# A nanobody against an actinomycete short subunit dehydrogenase

An arginine stands out on this target, a short subunit dehydrogenase from Actinomycetes: it brings a charge to a largely nonpolar β-strand flanked by helices. The starting nanobody pairs its CDR3 loop with that strand, backbone to backbone.

Target sequence: MLPLIWRSAGGRIVNVSSTMGSLADQKDVQSQYYSMVVPAYQASKAAVNSITIGLAKMLAGTTVKVTSVCPGHVQTDLAPGNRVQAPLTADEAAAVVLRAATLPDDAESGTFIDAAGPVRW

Starting nanobody: QVQLQESGGGLVQAGGSLRLSCAASGRTFSLNIMGWFRKAPGKEREFVAAILLSSGREYYADSVKGRFAFSRDNAKNTVYLQMNSLKPEDTAVYYCVAIEVFIYSYYHISAIQYWGQGTQVTVSS

Structure prediction before any mutation:
């Protein structure tokens, strides 16, 4: 699957993350996310972000963009005691891809965004 | 491969209407999304509207909601963007986009994007 995308002009790799995975926001007393303590979920989304950075480095020199995306208002972040591990529907996947597709063609790869734009790692 | 052919651009007066067309050819059964972006001079390319081909769900930029509407002809693999109540601010080159989406897991999605050549829309005051 990576080899197919690796060779495709206009290819995009989109990893579903969350602003709760931002390490910077977790430590920042001014962030709206500072008081949120959901360690397993926050760690899993930080790991997604690490994968984004790694894939972007592996694909350096290609036209493929790798992006971590917080789905914004359509994100189904669940409370820790009410987790649901369901596959993305086609509609949910398309919404996530559309957000990443708003980046300019010359945008940096290995970035983290939400509906408002750049998000700190 | 997928090829996109846009048409329907032109010059209109403010308050007027245009209908853009985008016909897809090639391996079109694998497409998940079709949509429109626009680029005005001195601005970055911005999202206008998109449709999910499987469900028919439509997305619009706030600046065009209520004025622009999708329709489609599945037999021709063609989507249309009806643009009503046009404003000078809508002046741009409009690009059709088509997207294949691949879902590997909940956390890993990829896509291949195909772009049209663009069609000029000019709205005079």
């Amino acid at each position: 699957m990576l080899p197919l995308i690796w060779r495709s002009a206009g290819g995009r790799i989109v990893n579903v993350s969350s602003t709760m995975g931002s390490l910077a926001d977790q430590k920042d007393v001014q962030s709206q996310y500072y008081s949120m303590v959901v360690p397993a979920y926050q760690a899993s989304k930080a790991a997604v972000n690490s994968i984004t950075i790694g894939l972007a480095k592996m694909l350096a020199g290609t036209t493929v963009k790798v992006t971590s995306v917080c789905p914004g208002h359509v994100q189904t972040d669940l409370a820790p005691g009410n987790r649901v591990q369901a596959p993305l529907t086609a509609d949910e996947a398309a919404a996530v891809v559309l957000r990443a597709a708003t980046l300019p063609d010359d945008a940096e790869s290995g970035t983290f965004i939400d509906a408002a734009g750049p998000v700190r790692w | 491969q997928v090829q996109l052919q846009e048409s329907g651009g032109g010059l209109v007066q403010a308050g007027g209407s245009l209908r853009l067309s985008c016909a897809a050819s090639g391996r079109t059964f694998s497409l998940n999304i079709m949509g429109w972006f626009r680029k005005a001079p001195g601005k970055e390319r911005e999202f206008v509207a998109a449709i999910l081909l499987s469900s028919g769900r439509e997305y619009y930029a706030d600046s065009v909601k209520g004025r622009f509407a999708f329709s489609r002809d599945n037999a021709k693999n063609t989507v249309y963007l009806q643009m009503n109540s046009l404003k000078p601010e809508d002046t741009a080159v409009y690009y059709c986009v088509a997207i294949e989406v691949f879902i590997y897991s909940y956390y890993h999605i990829s896509a291949i994007q195909y772009w049209g050549q663009g069609t000029q829309v000019t709205v005079s005051s």

All structures and outcomes here come from computation, not from measurement. Residues are numbered sequentially along each chain, without an antibody scheme, and every replacement is in the binder.

## Step 1. Ser54His + Ile99Val + Tyr104Phe

Ser54 in CDR2 grazes target Ala90 and Asp91. In CDR3, Ile99 rests on target Val97 and Tyr104 brushes Ile5. For this variant, predicted binding deteriorates. No reliable pose emerges, and the three effects cannot be separated.

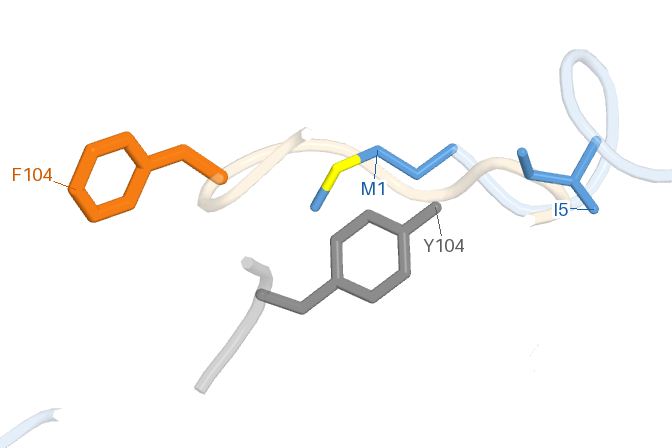
Tyr104Phe on the earlier pose near target Met1 and Ile5, with the old side chain gray, the new orange and the target blue. These views use one predicted model apiece and draw its polar contacts as dashes; the text follows the consensus of the predictions, so the two can differ.

## Step 2. Ser55Asn + Tyr104Phe + Ser110Lys

Ser55 in CDR2 hydrogen-bonds to target Asp91, Tyr104 skims Ile5, and Ser110 in CDR3 lies against Ile5 and Ile13. As a variant of the starting design, this is predicted to be a weaker binder. Its pose is uncertain, though lysine's charge may suit the target's isoleucines poorly.

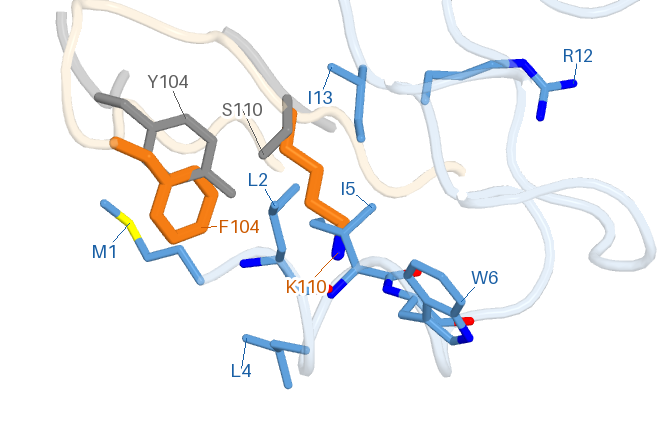
Ser110Lys and Tyr104Phe on the earlier pose, near target Met1, Ile5 and Ile13.

## Step 3. His108Phe

His108 in CDR3 only grazes target Val14, Asn15 and Ile51. Against the starting design, the predicted advantage in binding goes to the variant, which is carried forward.

Phe108 settles against target Asn15 and Ile51, and binder Tyr106 gains contact with target Arg83. A larger, nonpolar ring probably covers the isoleucine better than imidazole does.

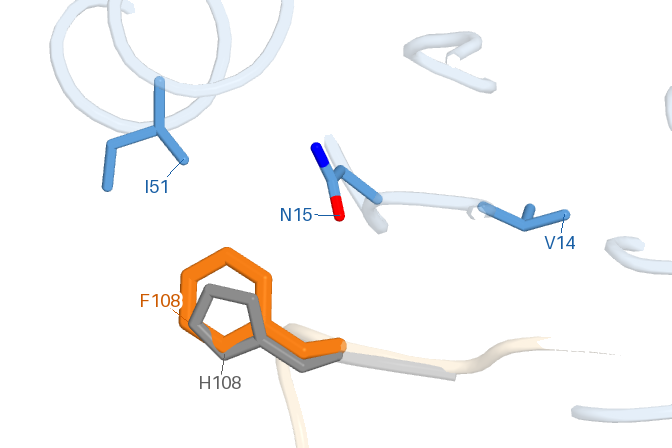
His108Phe beside target Val14, Asn15 and Ile51.

## Step 4. Tyr59Arg + Tyr107Ser + Phe108Trp

Tyr59 in CDR2 leans on target Leu98. Tyr107 in CDR3 pairs with the backbone of target Val16 and touches Lys45 and Val48, while Phe108 meets Asn15 and Ile51. Swap in all three and the nanobody ends up a weaker binder in the model. No dependable pose results; losing two packed tyrosine rings is one possible cause.

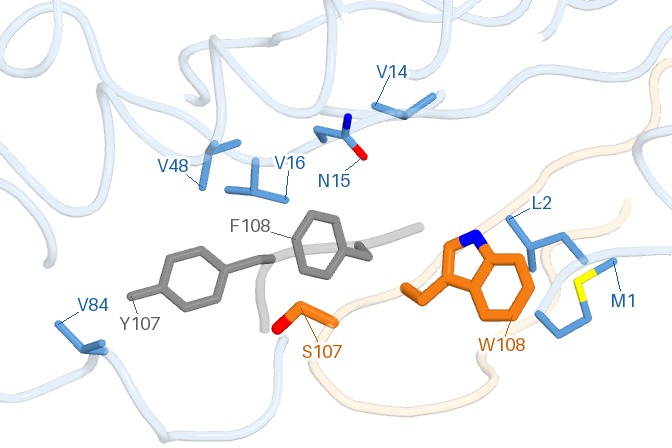
Tyr107Ser and Phe108Trp on the earlier pose, near target Asn15, Val16 and Val48.

## Step 5. Gln113Ser

Gln113 in CDR3 bonds through its backbone to target Gly10 and lies along Arg12, the strand's arginine. Computed binding strength seems level with the best design so far, so glutamine stays.

Serine instead touches target Ala101 and hydrogen-bonds to its backbone, while packing around Val97 and Leu98 shifts. Gains and losses apparently cancel.

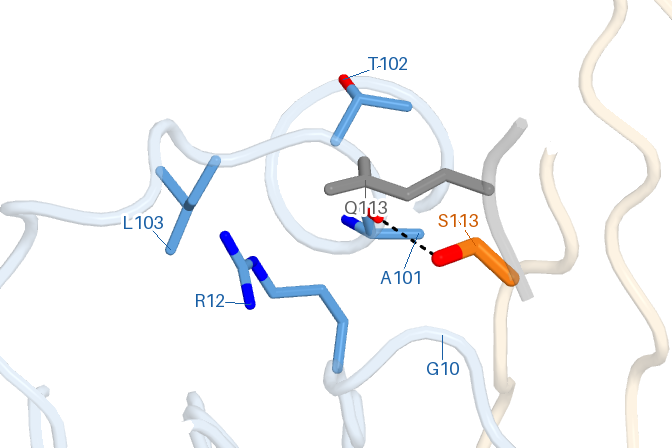
Gln113Ser beside target Gly10, Arg12 and Ala101.

## Step 6. Phe102Met + Tyr106Asp + Ala111Ser

In CDR3, Phe102 brushes target Leu4, Tyr106 meets Arg83, and Ala111 pairs with the Arg12 backbone while touching Val97. For this variant, modelled binding deteriorates. Without a trustworthy pose, the contacts cannot say why.

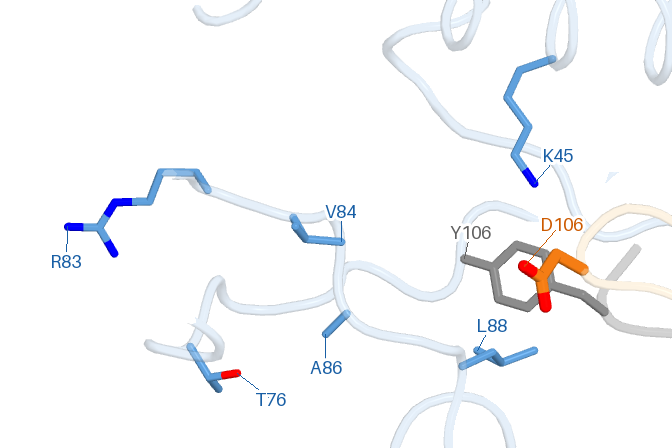
Tyr106Asp near target Lys45, Arg83 and Val84.

## Step 7. Ile99Thr

In the best design so far, Ile99 makes only glancing contact with target Val97, Leu98 and Ala101. The variant is predicted to be a far weaker binder, and it has no reliable pose.

Such light contacts hardly explain the loss. Isoleucine's nonpolar bulk may support the shape of CDR3, which would also fit the valine result in step 1.

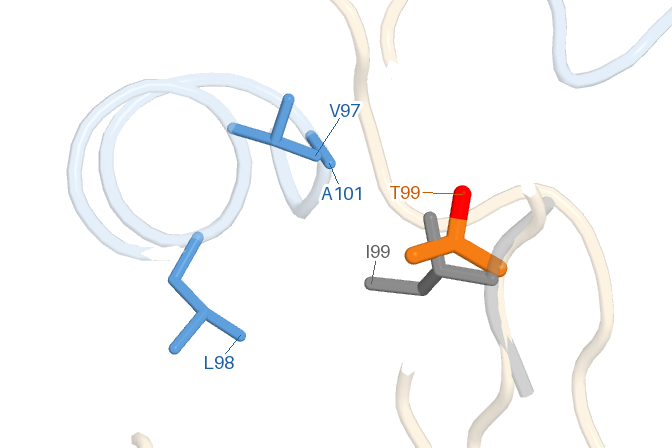
Ile99Thr on the earlier pose, near target Val97, Leu98 and Ala101.

## Step 8. Tyr104Asp

Tyr104 now just reaches target Met1. In predicted binding, the advantage goes to the best design so far. The variant cannot be placed with confidence, but a carboxylate is plausibly unwelcome beside the target's nonpolar N-terminal side chains.

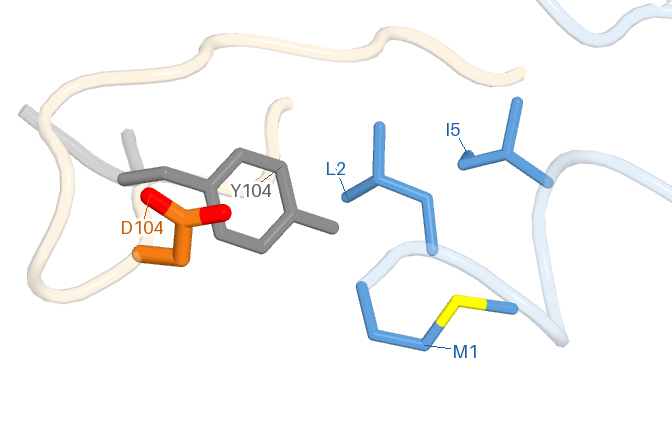
Tyr104Asp on the earlier pose, near target Met1, Leu2 and Ile5.

## Step 9. Tyr107Phe

Tyr107 pairs with target Val16 and rests against Lys45 and Val48. Swap in phenylalanine and the nanobody is expected to bind much as before, so tyrosine stays. All these contacts survive, suggesting that the hydroxyl contributes little.

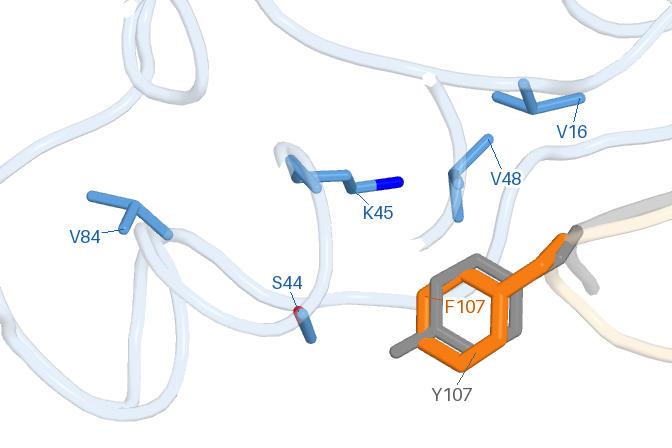
Tyr107Phe beside target Val16, Lys45 and Val48.

## Step 10. Gln113Phe

Gln113 still holds the backbone of target Gly10 and lies along Arg12. Computed binding strength seems higher than for the best design so far, and Phe113 is carried forward with Phe108.

The ring keeps both contacts and reaches target Val97, Ala100 and Ala101, probably helping by bridging strand and helix. Framework Arg45 gains hydrogen bonds to the target backbone at Ala101 and Leu103, although binder Ile33 and Leu52 lose some packing.

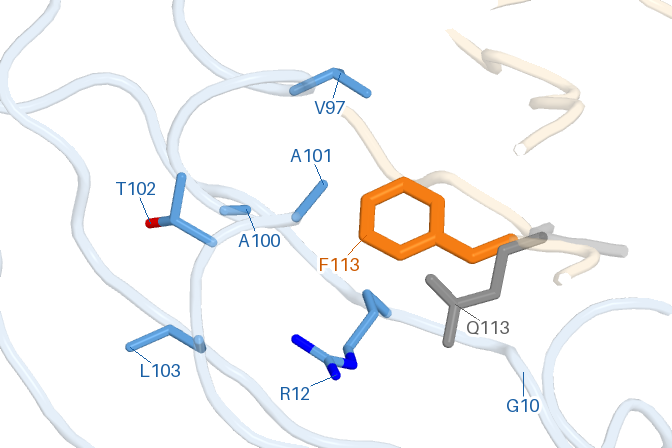
Gln113Phe among target Arg12, Val97, Ala100 and Ala101.

## Step 11. Asn32Asp + Phe108His + Phe113Ala

Asn32 in CDR1 has no lasting target contact. Phe108 covers target Asn15 and Ile51, and Phe113 spans Arg12 and the helix. For this variant, predicted binding deteriorates sharply.

His108 hydrogen-bonds to target Asn15, and Ala113 retains only the backbone bond to Gly10. Lost ring packing is the likely cause, in line with steps 3 and 10, though Asp32 may contribute.

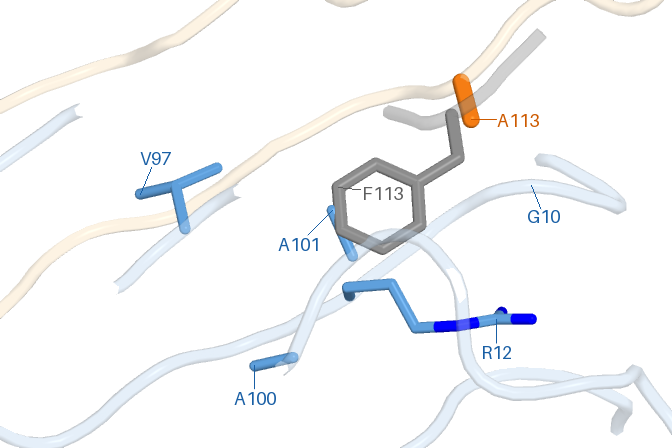
Phe113Ala beside target Gly10, Arg12, Val97 and Ala101.

## Step 12. Tyr106Glu + Ile109Leu + Phe113Met

Tyr106 now rests on target Gln85 and Pro87. Ile109 in CDR3 pairs with target Val14 and touches it, Ala93 and Val96, while Phe113 bridges Arg12 and the helix. The variant is predicted to be a stronger binder, and all three replacements are kept.

Leu109 holds the old contacts and adds target Val16, Leu88 and Val97. Met113 retains Gly10, Arg12 and Ala101, whereas Glu106 only skims the target. Leucine may fill the hydrophobic groove better, but no variant isolates its effect.

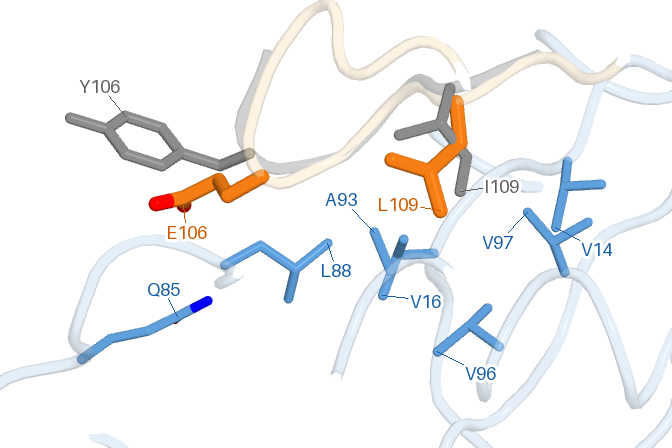
Ile109Leu and Tyr106Glu among target Val14, Val16, Gln85, Leu88 and Val97.

## Step 13. Ser110Phe

Ser110 sits against target Ile5 and Ile13. In modelled binding, the advantage lies with the best design so far.

Phenylalanine touches the same residues, while framework Phe37 loses target Thr102. Space may be limited here, which would also fit the lysine in step 2.

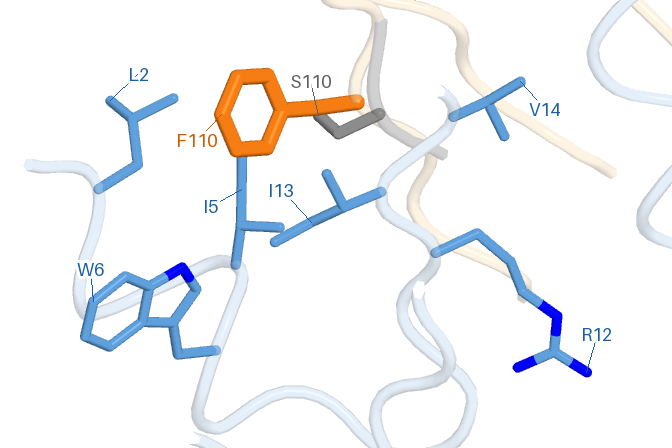
Ser110Phe beside target Ile5, Trp6 and Ile13.

## Step 14. Ile33Thr + Arg57Tyr + Ala111Val

Ile33 in CDR1 presses on target Ala94 and Leu98, Arg57 in CDR2 has no steady partner, and Ala111 pairs with target Arg12. Swap in all three and the nanobody is expected to end up a far weaker binder.

No convincing pose remains. Valine might crowd the paired strands, or threonine might weaken the packing against the helix.

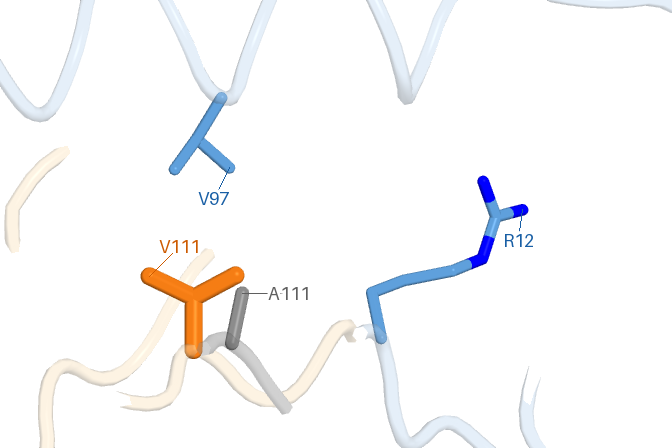
Ala111Val on the earlier pose, near target Arg12 and Val97.

## Step 15. Tyr59Phe

Tyr59 leans on target Leu98. Computed binding strength seems level with the best design so far, which stands.

Phenylalanine preserves the contact, so the ring appears sufficient. A new salt bridge from binder Arg57 to target Asp91 brings no evident net gain.

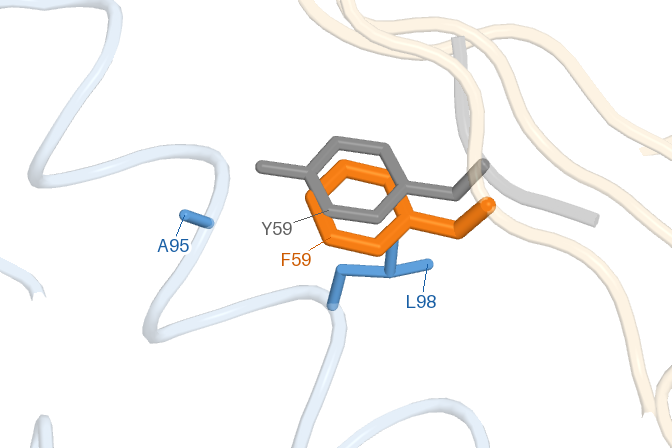
Tyr59Phe beside target Ala95 and Leu98.

## Step 16. Phe102Val + Phe108Gln + Ile112Thr

In CDR3, Phe102 rests on target Ile5, Phe108 on Asn15 and Ile51, and Ile112 on Ile5 and Ser8. For this variant, predicted binding deteriorates greatly.

Val102 loses steady contact and Thr112 merely brushes target Gly10. Gln108 hydrogen-bonds to target Asn15 and touches Ile13, but leaves Ile51. As in step 11, a new hydrogen bond seems unable to repay the lost nonpolar packing.

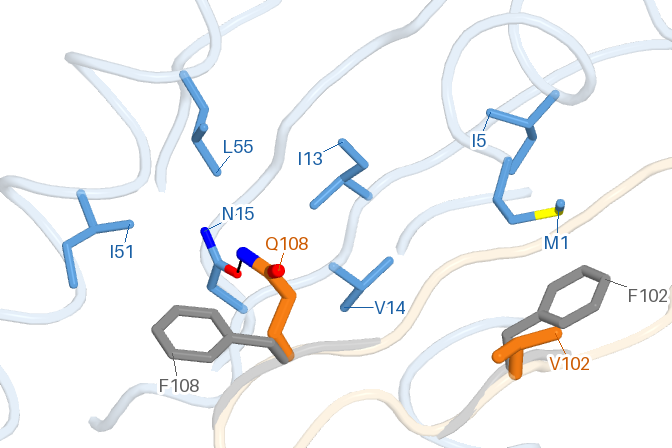
Phe108Gln and Phe102Val near target Ile5, Ile13, Asn15 and Ile51.

## Step 17. Tyr107Trp

Tyr107 pairs with target Val16 and touches Val48. The variant is predicted to be an about equally effective binder, so tyrosine stays. Tryptophan keeps both contacts and adds target Ser44. Taken with step 9, this suggests that various aromatic rings serve here.

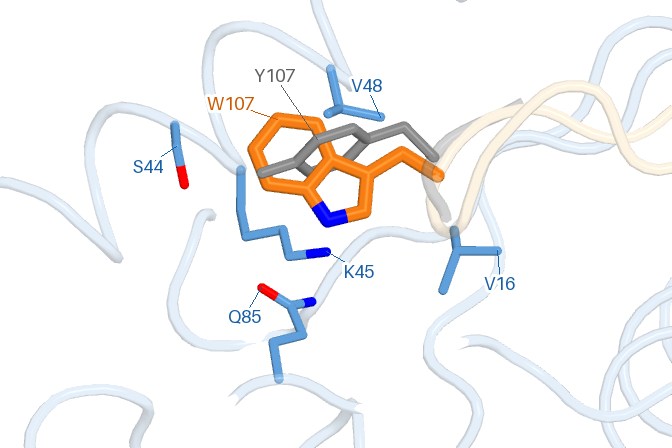
Tyr107Trp beside target Val16, Ser44 and Val48.

## What the target wants

The best design overall carries Tyr106Glu + His108Phe + Ile109Leu + Gln113Met and is predicted to bind far better than the start, with a confidently modelled interface.

Final nanobody: QVQLQESGGGLVQAGGSLRLSCAASGRTFSLNIMGWFRKAPGKEREFVAAILLSSGREYYADSVKGRFAFSRDNAKNTVYLQMNSLKPEDTAVYYCVAIEVFIYSEYFLSAIMYWGQGTQVTVSS

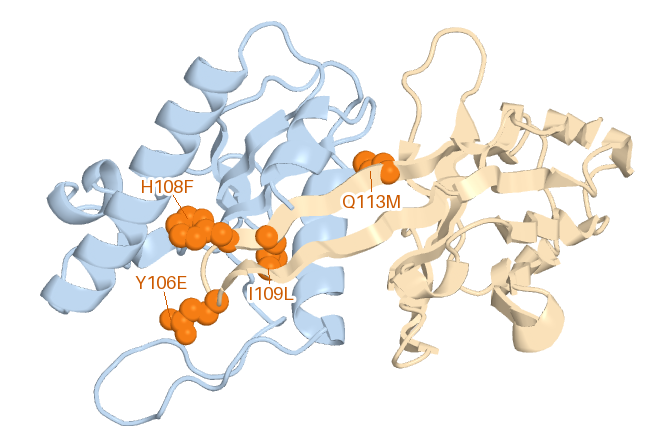
The final complex, with the target pale blue, the binder pale orange and side chains that differ from the start as orange spheres.

The predictions favor a CDR3 whose backbone at positions 107, 109, 111 and 113 pairs with target Val16, Val14, Arg12 and Gly10, surrounded by nonpolar packing. They favor an aromatic ring at 107, phenylalanine at 108, an aliphatic chain such as leucine at 109, and phenylalanine or methionine at 113. Binder Phe102 and Ile112 cover target Ile5, while Ile33 and a ring at 59 cover target Leu98.

The models also prefer Ile99 and a small residue at 110, and perhaps at 111, which is changed only alongside other positions. They disfavor threonine at 99, aspartate at 104, and combinations that give up hydrophobic packing for small or polar side chains, even when a hydrogen bond is gained.